Mutating a minibinder against a periplasmic amino acid binding protein

The surface this binder covers on the lysine-arginine-ornithine-binding periplasmic protein of Buttiauxella has two characters. One part is helical, with proline, alanine and valine offering a nonpolar patch among charged neighbors. The other is more polar and takes in a strand, nearby loops and another helix. All structures here are computed, and every effect on binding comes from calculation rather than measurement.

Target sequence: MNKYVAGVCGLLALTVCQAVGAQTLRFGTDPTYPPYESKKPDGSLVGLDIAIGNEICKTAGVTCQWVESGFDGLIPGLNAKKFDAVISSMAPNAQRQKVIDFSQTLYEDDSRLISAKNAPLKPDSASLSGKNVGVLQGSVQAKYADAKWRSQGANVTEYPDQQSIYGDLANGRLDATFVVATSGQSAFLDQPIGKEYAFSGEPVKDPMLSANSAIGVRKGDEQTLKLINDALTKMTQDGTVARLEKEYLGKH

Starting binder, 93 residues: GDDDGDDDDDRRDYRRRFRELLRIVFNPRLNKYDRIRVLRDARDDLIVELAAEDNDGRIELLLALIDAIRAISYALQRGDRAVEDAIYALIDQ

The two are predicted to dock like this:
Amino acid sequence: MNKYVAGVCGLLALTVCQAVGAQTLRFGTDPTYPPYESKKPDGSLVGLDIAIGNEICKTAGVTCQWVESGFDGLIPGLNAKKFDAVISSMAPNAQRQKVIDFSQTLYEDDSRLISAKNAPLKPDSASLSGKNVGVLQGSVQAKYADAKWRSQGANVTEYPDQQSIYGDLANGRLDATFVVATSGQSAFLDQPIGKEYAFSGEPVKDPMLSANSAIGVRKGDEQTLKLINDALTKMTQDGTVARLEKEYLGKH
Amino acid sequence: GDDDGDDDDDRRDYRRRFRELLRIVFNPRLNKYDRIRVLRDARDDLIVELAAEDNDGRIELLLALIDAIRAISYALQRGDRAVEDAIYALIDQ
């Protein structure tokens, strides 16, 4: 083989290797939390967080893969190297930041109580004393309810997934749930199963309830964090984030 | 190079630690909320340990232990008798 043929084959092989060897970014998510992340009947993932993750991979020139986990399993799974990043409506806080790092903020959303229209409760310890309150295991809502309401007589149950909470609320096993407002609206109140329910009281404001959501990466994984933040900065500057937010959250 | 012996020792060590935790949790003097709190604190400690672990075998054992604690906490909160009976069987081994 002459040097010109070898040189051309080498360049073509490098091009093919770069295309084939594109870096993969594996996102862990709990797809039970519309409109942020959910699973369609055909098994495909949808929602604002899914769209953001896919657009990050496109912007960064990497292949996306998605790994499903329960919410409480996301940080353990990340640190067990089952995936490289977490995007699942996860709020940064001091406890989480001891064991993982977070990207810049994606969006903000409130925490609100949901209870029956005909027996409305308030998001306070006096109203919830003796009441059955369901919260998502591992969530900031679970931590808040434990510290502020369980300590004052509420019966707080931590569930492995939010969909099971809505089921037990609708069948009367629970009196209330405490959840991210947009998801509680989309996943429950807008659904036939939730028609006898409403947000109860005002959104709860507390330092334990960071309204911010961000992407988690393993502590010290500066390369993955930079890749994500650079993509997010570009997506913010070119209007992609605003477009995705409008598409998945709408004007309501 | 001595992965086989270390893996068996690791499995026995983590099983022992798990059994000891369950004996603490299912102490008849603890109420339901104290049991849930002890489980949560143990899980949080294991998550910190997992974050610092580099050995693939120990990582899988830590993840399994964290997952088991999560499932037990939920079963305890719901009063799931079948899971409670299985826990008592594990404690006695």

The binder docks through its second and third helices. Its Ile47, Val48, Leu50, Ala51, Ile59, Leu63 and Ile66 cover the patch formed by target Pro76, Ala80 and Val99. Binder Arg43 and Arg70 form salt bridges with target Asp72, while binder Tyr74 and Gln77 lie along the target from Thr157 to Pro160. Each trial mutates the best design so far, initially the starting binder, and is compared with it.

Trial 1. Ile36 to Val with Tyr74 to Asp gives no clear change in predicted binding. On helix 2, Ile36 only grazes target Arg150, and valine makes no lasting contact. On helix 3, Tyr74 rests against target Tyr159 and Pro160, whereas aspartate hydrogen bonds to target Gln137. Binder Arg70 loses its backbone hydrogen bond to that glutamine, and binder Arg37 comes near the like charge of target Arg150. Gains and losses may cancel, and neither mutation is kept.

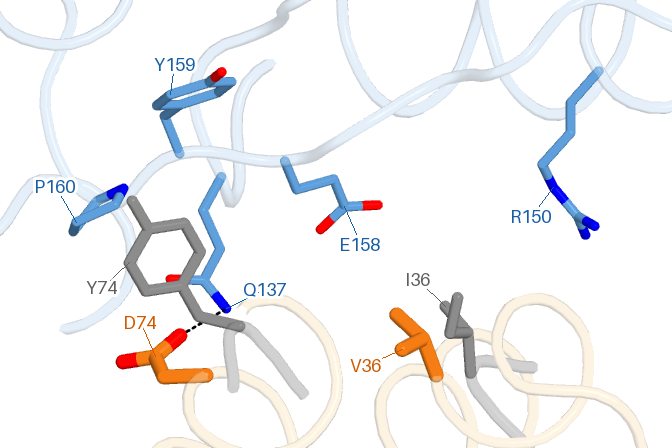
Tyr74 to Asp and Ile36 to Val near target Gln137, Arg150, Tyr159 and Pro160, with old side chains gray, new ones orange and target residues blue. The close-ups each come from a single predicted structure, whose polar contacts are dashed; the description keeps to bonds found in a majority of the models.

Trial 2. Arg40 to Tyr likely leaves complex formation about as it was. This helix 2 arginine makes a salt bridge with target Asp146 but also sits close to the positive target Arg150. Tyrosine instead lies against target Glu158 and hydrogen bonds to it, while binder Arg43 loses its hydrogen bond to the backbone of target Asp72. The new bond and relief from repulsion plausibly offset what is given up. Arg40 stays.

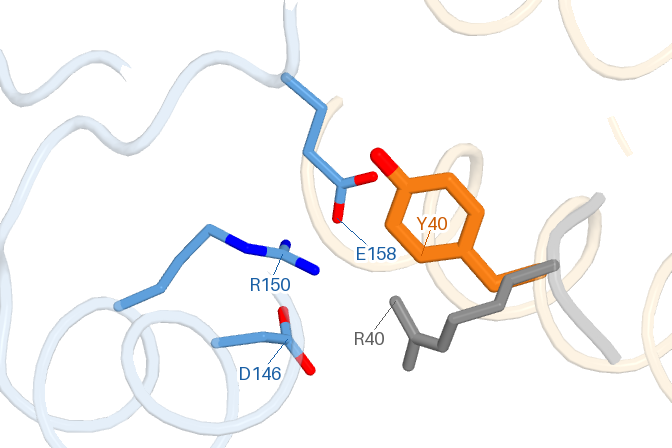
Arg40 to Tyr, with target Asp146, Arg150 and Glu158.

Trial 3. Arg40 to Leu with Leu50 to Phe sends predicted affinity sharply down. The variant cannot be placed reliably on the target, so there are no new contacts to read. Leucine at 40 cannot keep the salt bridge to target Asp146, and phenylalanine adds bulk where Leu50, also on helix 2, fits against target Pro76, Asn79 and Ala80. This trial alone cannot apportion the loss, and both mutations are dropped.

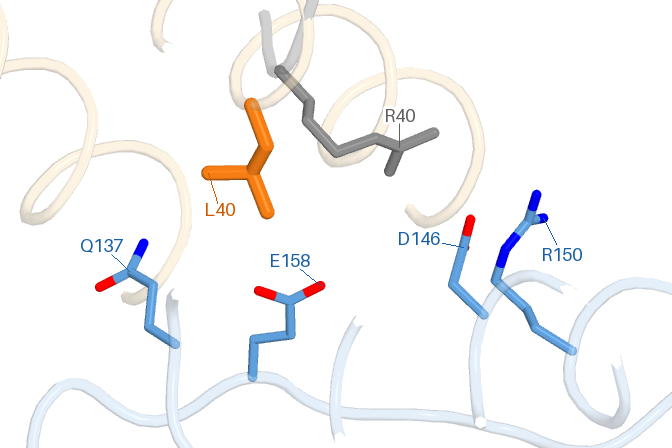
Arg40 to Leu, with target Gln137, Asp146, Arg150 and Glu158.

Trial 4. With Val48 to Trp, the binder likely ranks below the best design so far. Val48, on helix 2, touches target Val99. Tryptophan keeps that contact and reaches target Lys98 as well, so the contacts alone do not explain the decline. Perhaps the large ring is awkward to accommodate here. Valine is retained.

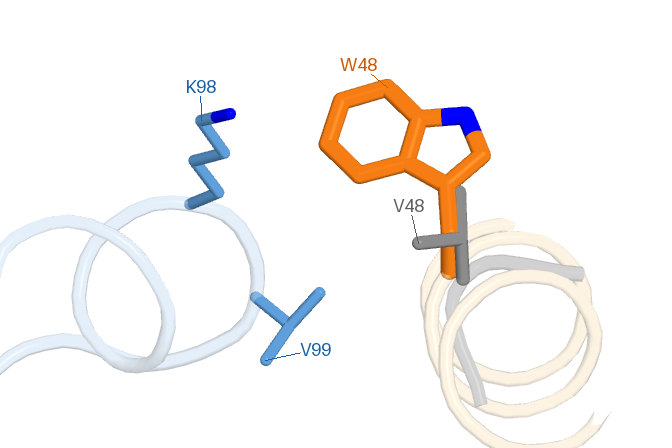
Val48 to Trp, with target Lys98 and Val99.

Trial 5. Leu50 to Tyr with Tyr74 to Phe produces a large decrease in predicted binding, and no trustworthy model of the complex emerges. Phenylalanine at 74 retains the ring that lay on target Tyr159 and Pro160, losing only a hydroxyl. Tyrosine at 50 brings a rigid, polar-tipped ring to the site beside target Pro76, Asn79 and Ala80. That more drastic change is the likelier culprit, though the pair does not isolate it. Neither is kept.

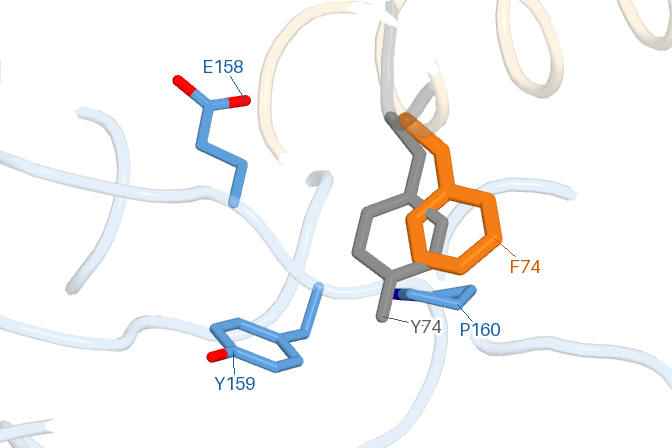
Tyr74 to Phe, with the variant laid onto the earlier design's pose beside target Glu158, Tyr159 and Pro160.

Trial 6. Asp44 to Leu likely disfavors complex formation. The helix 2 aspartate hydrogen bonds to target Gln95, whereas leucine can only lean against it. Elsewhere, binder Arg78 comes near the like charge of target Arg173. The glutamine's amide seems to be better served by a polar partner than by nonpolar contact, and Asp44 remains.

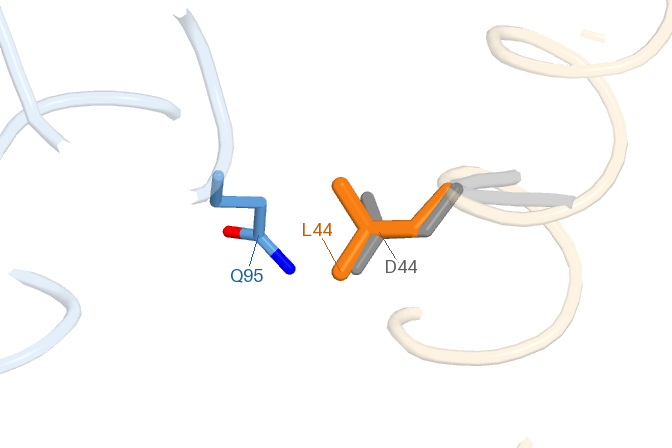
Asp44 to Leu, with target Gln95.

Trial 7. Val48 to Ala lowers predicted affinity. Valine sits against target Val99, but alanine's methyl group hardly reaches it, and binder Arg37 also draws close to target Arg150. Lost nonpolar packing is a reasonable explanation. Since tryptophan also fares worse, this position appears to prefer a side chain of moderate size, and valine stays.

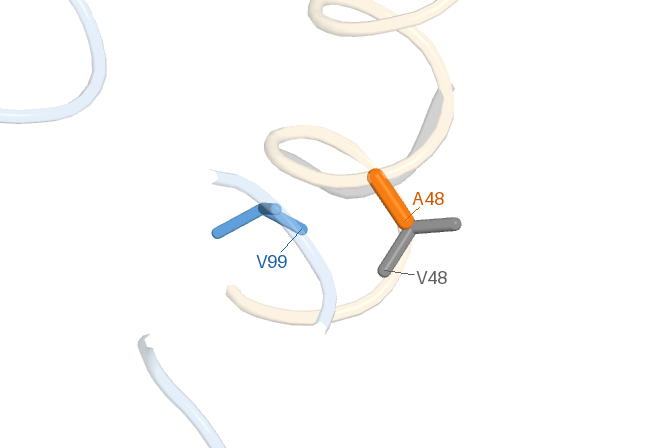
Val48 to Ala, with target Val99.

Trial 8. With Arg43 to His and Leu50 to Arg, the binder likely ranks far below the best design so far, and its placement becomes uncertain. From helix 2, Arg43 lies against target Asp72, pairs with its charge and hydrogen bonds to its backbone. A shorter, mostly neutral histidine is unlikely to do all that. Arginine at 50, meanwhile, brings a charge to the largely nonpolar site by target Pro76 and Ala80. Either could be damaging, and both are discarded.

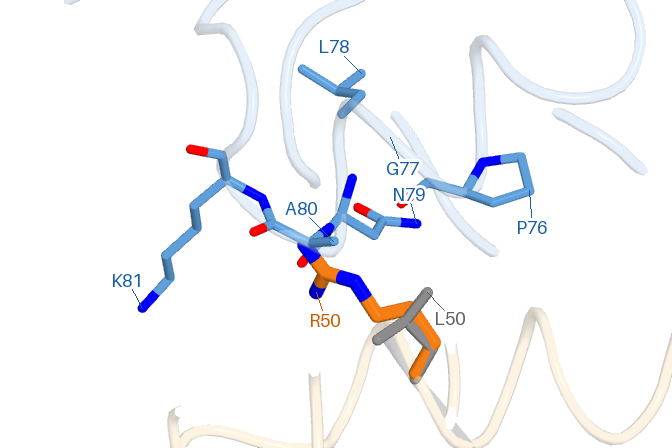
Leu50 to Arg, with the variant superimposed on the earlier design's pose beside target Pro76 through Lys81.

Trial 9. Arg40 to Tyr with Ala51 to Asp greatly decreases predicted binding, leaving no dependable docked arrangement. Tyrosine at 40 is roughly neutral on its own in trial 2, so suspicion falls on position 51. There, on helix 2, alanine sits against target Val99. Aspartate would press a larger, charged group onto a hydrocarbon surface that cannot replace the water it sheds. Neither mutation goes forward.

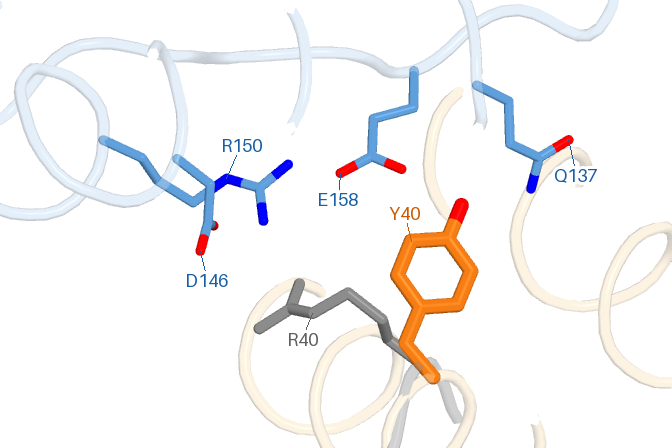
Arg40 to Tyr, with the variant laid onto the earlier design's pose near target Gln137, Asp146, Arg150 and Glu158.

Trial 10. Arg40 to Leu with Leu50 to Ala likely disfavors complex formation strongly. Again the model cannot settle how the binder sits. Leucine lacks the charge that paired with target Asp146, and alanine is probably too short to cover target Pro76, Asn79 and Ala80. Shrinking Leu50 may be costly, but trial 3 shares Arg40 to Leu, so that mutation cannot be cleared. Both are set aside.

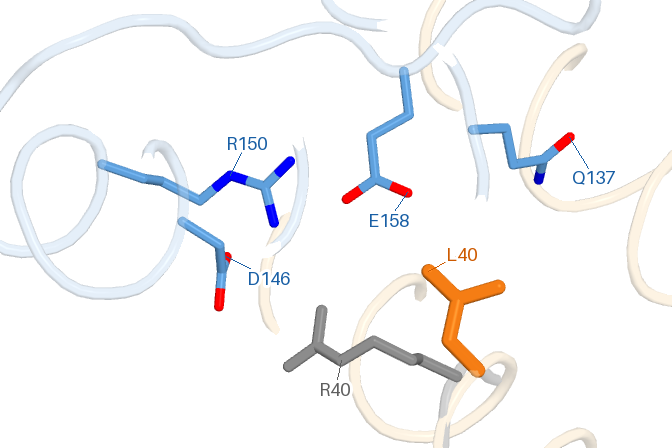
Arg40 to Leu, with the variant overlaid on the earlier design's pose near target Gln137, Asp146, Arg150 and Glu158.

Trial 11. Leu50 to Phe, by itself, drives predicted affinity far down. No reliable complex is modelled, so this mutation is enough to account for the result of trial 3. Being hydrophobic is evidently insufficient here: the surface at target Pro76, Asn79 and Ala80 probably accommodates a branched leucine much better than a broad, flat ring. Leu50 is retained.

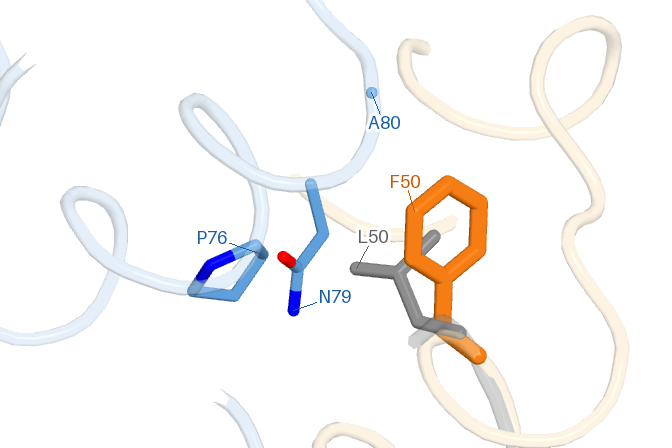
Leu50 to Phe, with target Pro76, Asn79 and Ala80.

Trial 12. With Leu63 to Tyr, the binder likely ranks above the best design so far. On helix 3, Leu63 contacts target Pro76, Ala80 and Lys82. Tyrosine preserves these contacts and also covers target Gly77. Glycine leaves the backbone of a helix exposed, which may give the ring a flat place to rest. The same target helix thus appears to welcome an aromatic side chain from binder position 63 while resisting one from position 50. Tyr63 is carried forward.

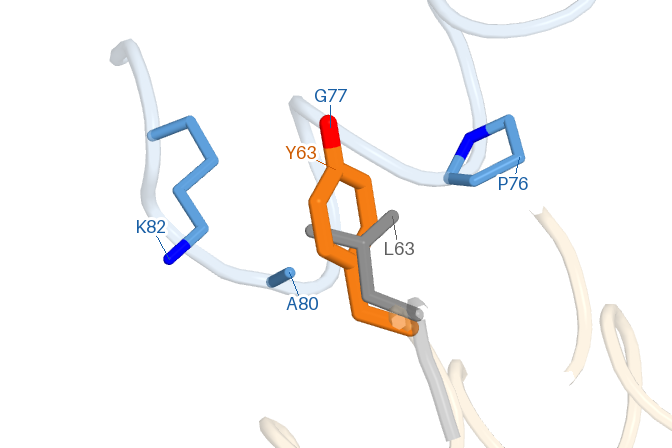
Leu63 to Tyr, with target Pro76, Gly77, Ala80 and Lys82.

Trial 13. Asp67 to Met with Arg70 to Gly increases predicted binding. Both lie on helix 3. Asp67 has no persistent partner, whereas methionine settles against target Gly73. Arg70 gives up its packing and salt bridge with target Asp72, and glycine makes a backbone hydrogen bond to target Gln137, which the arginine makes in the starting binder but not in the Tyr63 design. Added nonpolar contact and reduced crowding may outweigh the lost charge pair, though neither mutation can be credited alone. Both join Tyr63 in the best design so far.

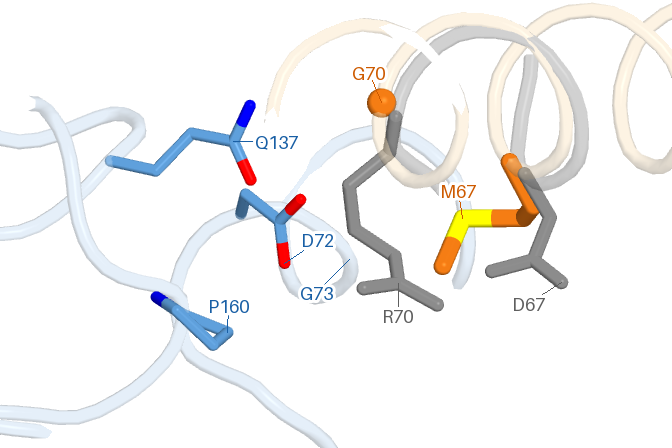
Arg70 to Gly and Asp67 to Met, with target Asp72, Gly73, Gln137 and Pro160.

Trial 14. Ile59 to Gln likely has little effect on complex formation. The helix 3 isoleucine rests on target Ala80, while glutamine only brushes target Asn79, Ala80 and Lys81. A salt bridge appears between binder Asp56 and target Lys81, possibly compensating for the looser packing. Ile59 stays.

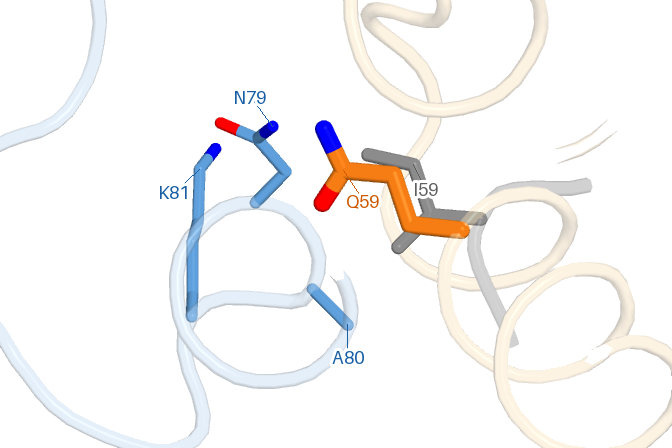
Ile59 to Gln, with target Asn79, Ala80 and Lys81.

Trial 15. Arg37 to Ser with Arg40 to Tyr leaves predicted affinity essentially flat. Serine removes a helix 2 positive charge from the vicinity of target Arg150 but finds no stable contact of its own. Arg40, which now forms salt bridges with target Asp146 and Glu158, yields to a tyrosine that touches and hydrogen bonds to Glu158. Less repulsion and the new bond seem to balance the lost salt bridges, and neither mutation is adopted.

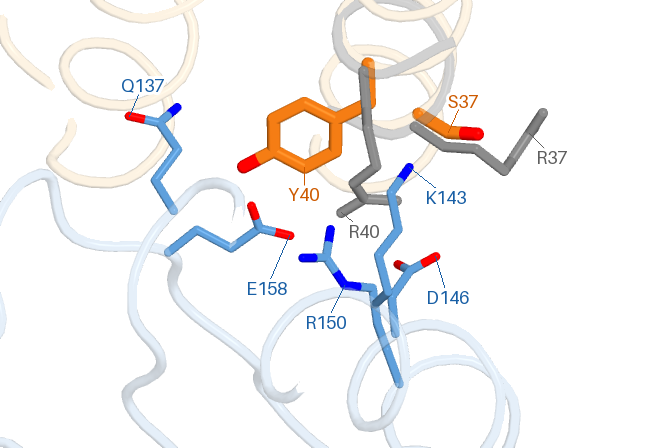
Arg40 to Tyr and Arg37 to Ser, with target Lys143, Asp146, Arg150 and Glu158.

Trial 16. With Arg40 to Tyr and Ile59 to Gln, the binder likely ranks alongside the best design so far. Tyrosine again trades the arginine's salt bridges for packing and a hydrogen bond at target Glu158. Glutamine again loosens contact with target Ala80 as binder Asp56 pairs with target Lys81. Binder Asp44 also loses its hydrogen bond to target Gln95, and binder Gln77 its packing against target Glu158, with no evident net cost. These individually neutral mutations stay neutral together and are not kept.

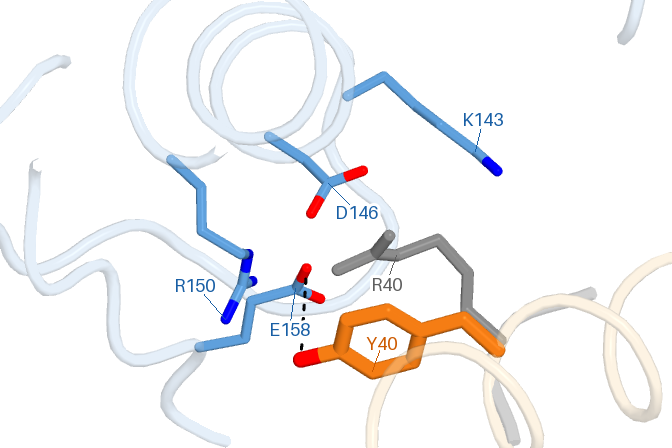
Arg40 to Tyr, with target Lys143, Asp146, Arg150 and Glu158.

Trial 17. Leu62 to Met with Gly70 to Arg decreases predicted binding. Position 62, on helix 3, has no sustained target contact with either side chain. The restored arginine regains its packing and salt bridge with target Asp72, but binder Arg43 loses its packing and backbone hydrogen bond there. Binder Met67 also leaves target Gly73, and the backbone bond from position 70 to target Gln137 disappears. This suggests that arginine crowds its neighbors, although an indirect effect of Met62 cannot be excluded. Both mutations are rejected.

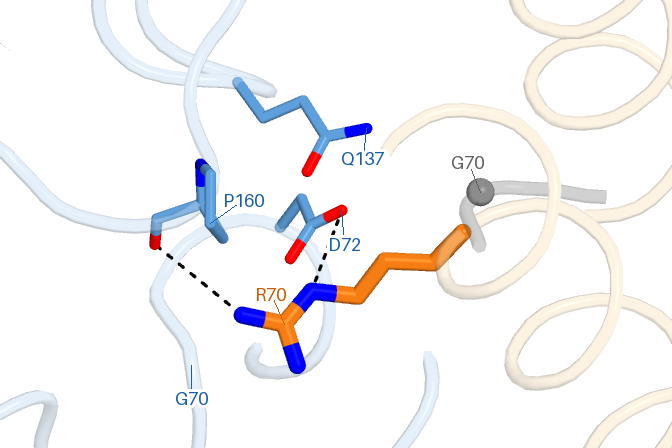
Binder Gly70 to Arg, with target Asp72, Gln137, Pro160 and the target's own Gly70.

The best design overall comes from trial 13 and carries Leu63 to Tyr, Asp67 to Met and Arg70 to Gly. It is predicted to bind far better than the starting binder, and its interface is modelled with confidence.

Final sequence: GDDDGDDDDDRRDYRRRFRELLRIVFNPRLNKYDRIRVLRDARDDLIVELAAEDNDGRIELLYALIMAIGAISYALQRGDRAVEDAIYALIDQ

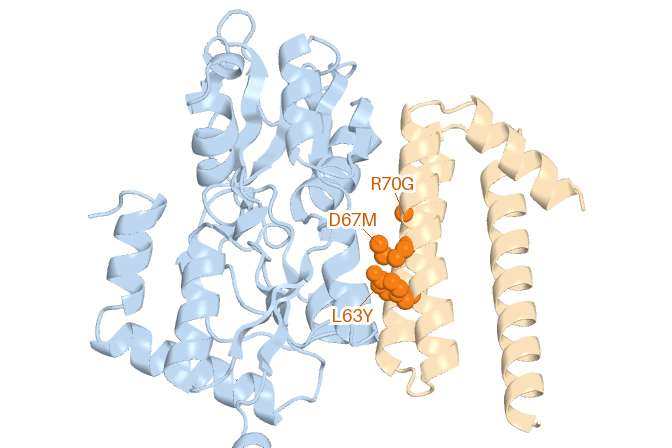
The whole final complex, with the target pale blue, the binder pale orange and the side chains that differ from the start as orange spheres.

Against this target, the predictions favor closely fitted nonpolar cover of the helix from target Gly73 to Ala80 and of nearby target Val99. On the binder, that means leucine at 50, a medium-sized valine at 48 and probably a small, uncharged residue at 51, with the unvaried Ile47 and Ile66 also resting on target Pro76. They favor tyrosine at 63 over target Gly77, and methionine at 67 over target Gly73 in combination with glycine at 70.

Around this core, the favored design keeps binder Arg43 on target Asp72 and a hydrogen bonding side chain at 44 for target Gln95. Binder Glu60 pairs with target Lys82 and binder Gln77 bonds to the backbone of target Glu158, though neither is tested by mutation. Binder positions 36, 37, 40, 59 and 74 tolerate certain replacements without predicted gain. The predictions argue most clearly against phenylalanine at 50, a much larger or smaller residue at 48, and leucine at 44. On the less direct evidence of paired mutations, they also discourage the other replacements tried for Leu50, a negative charge at 51, and a return to arginine at 70 beside Met67.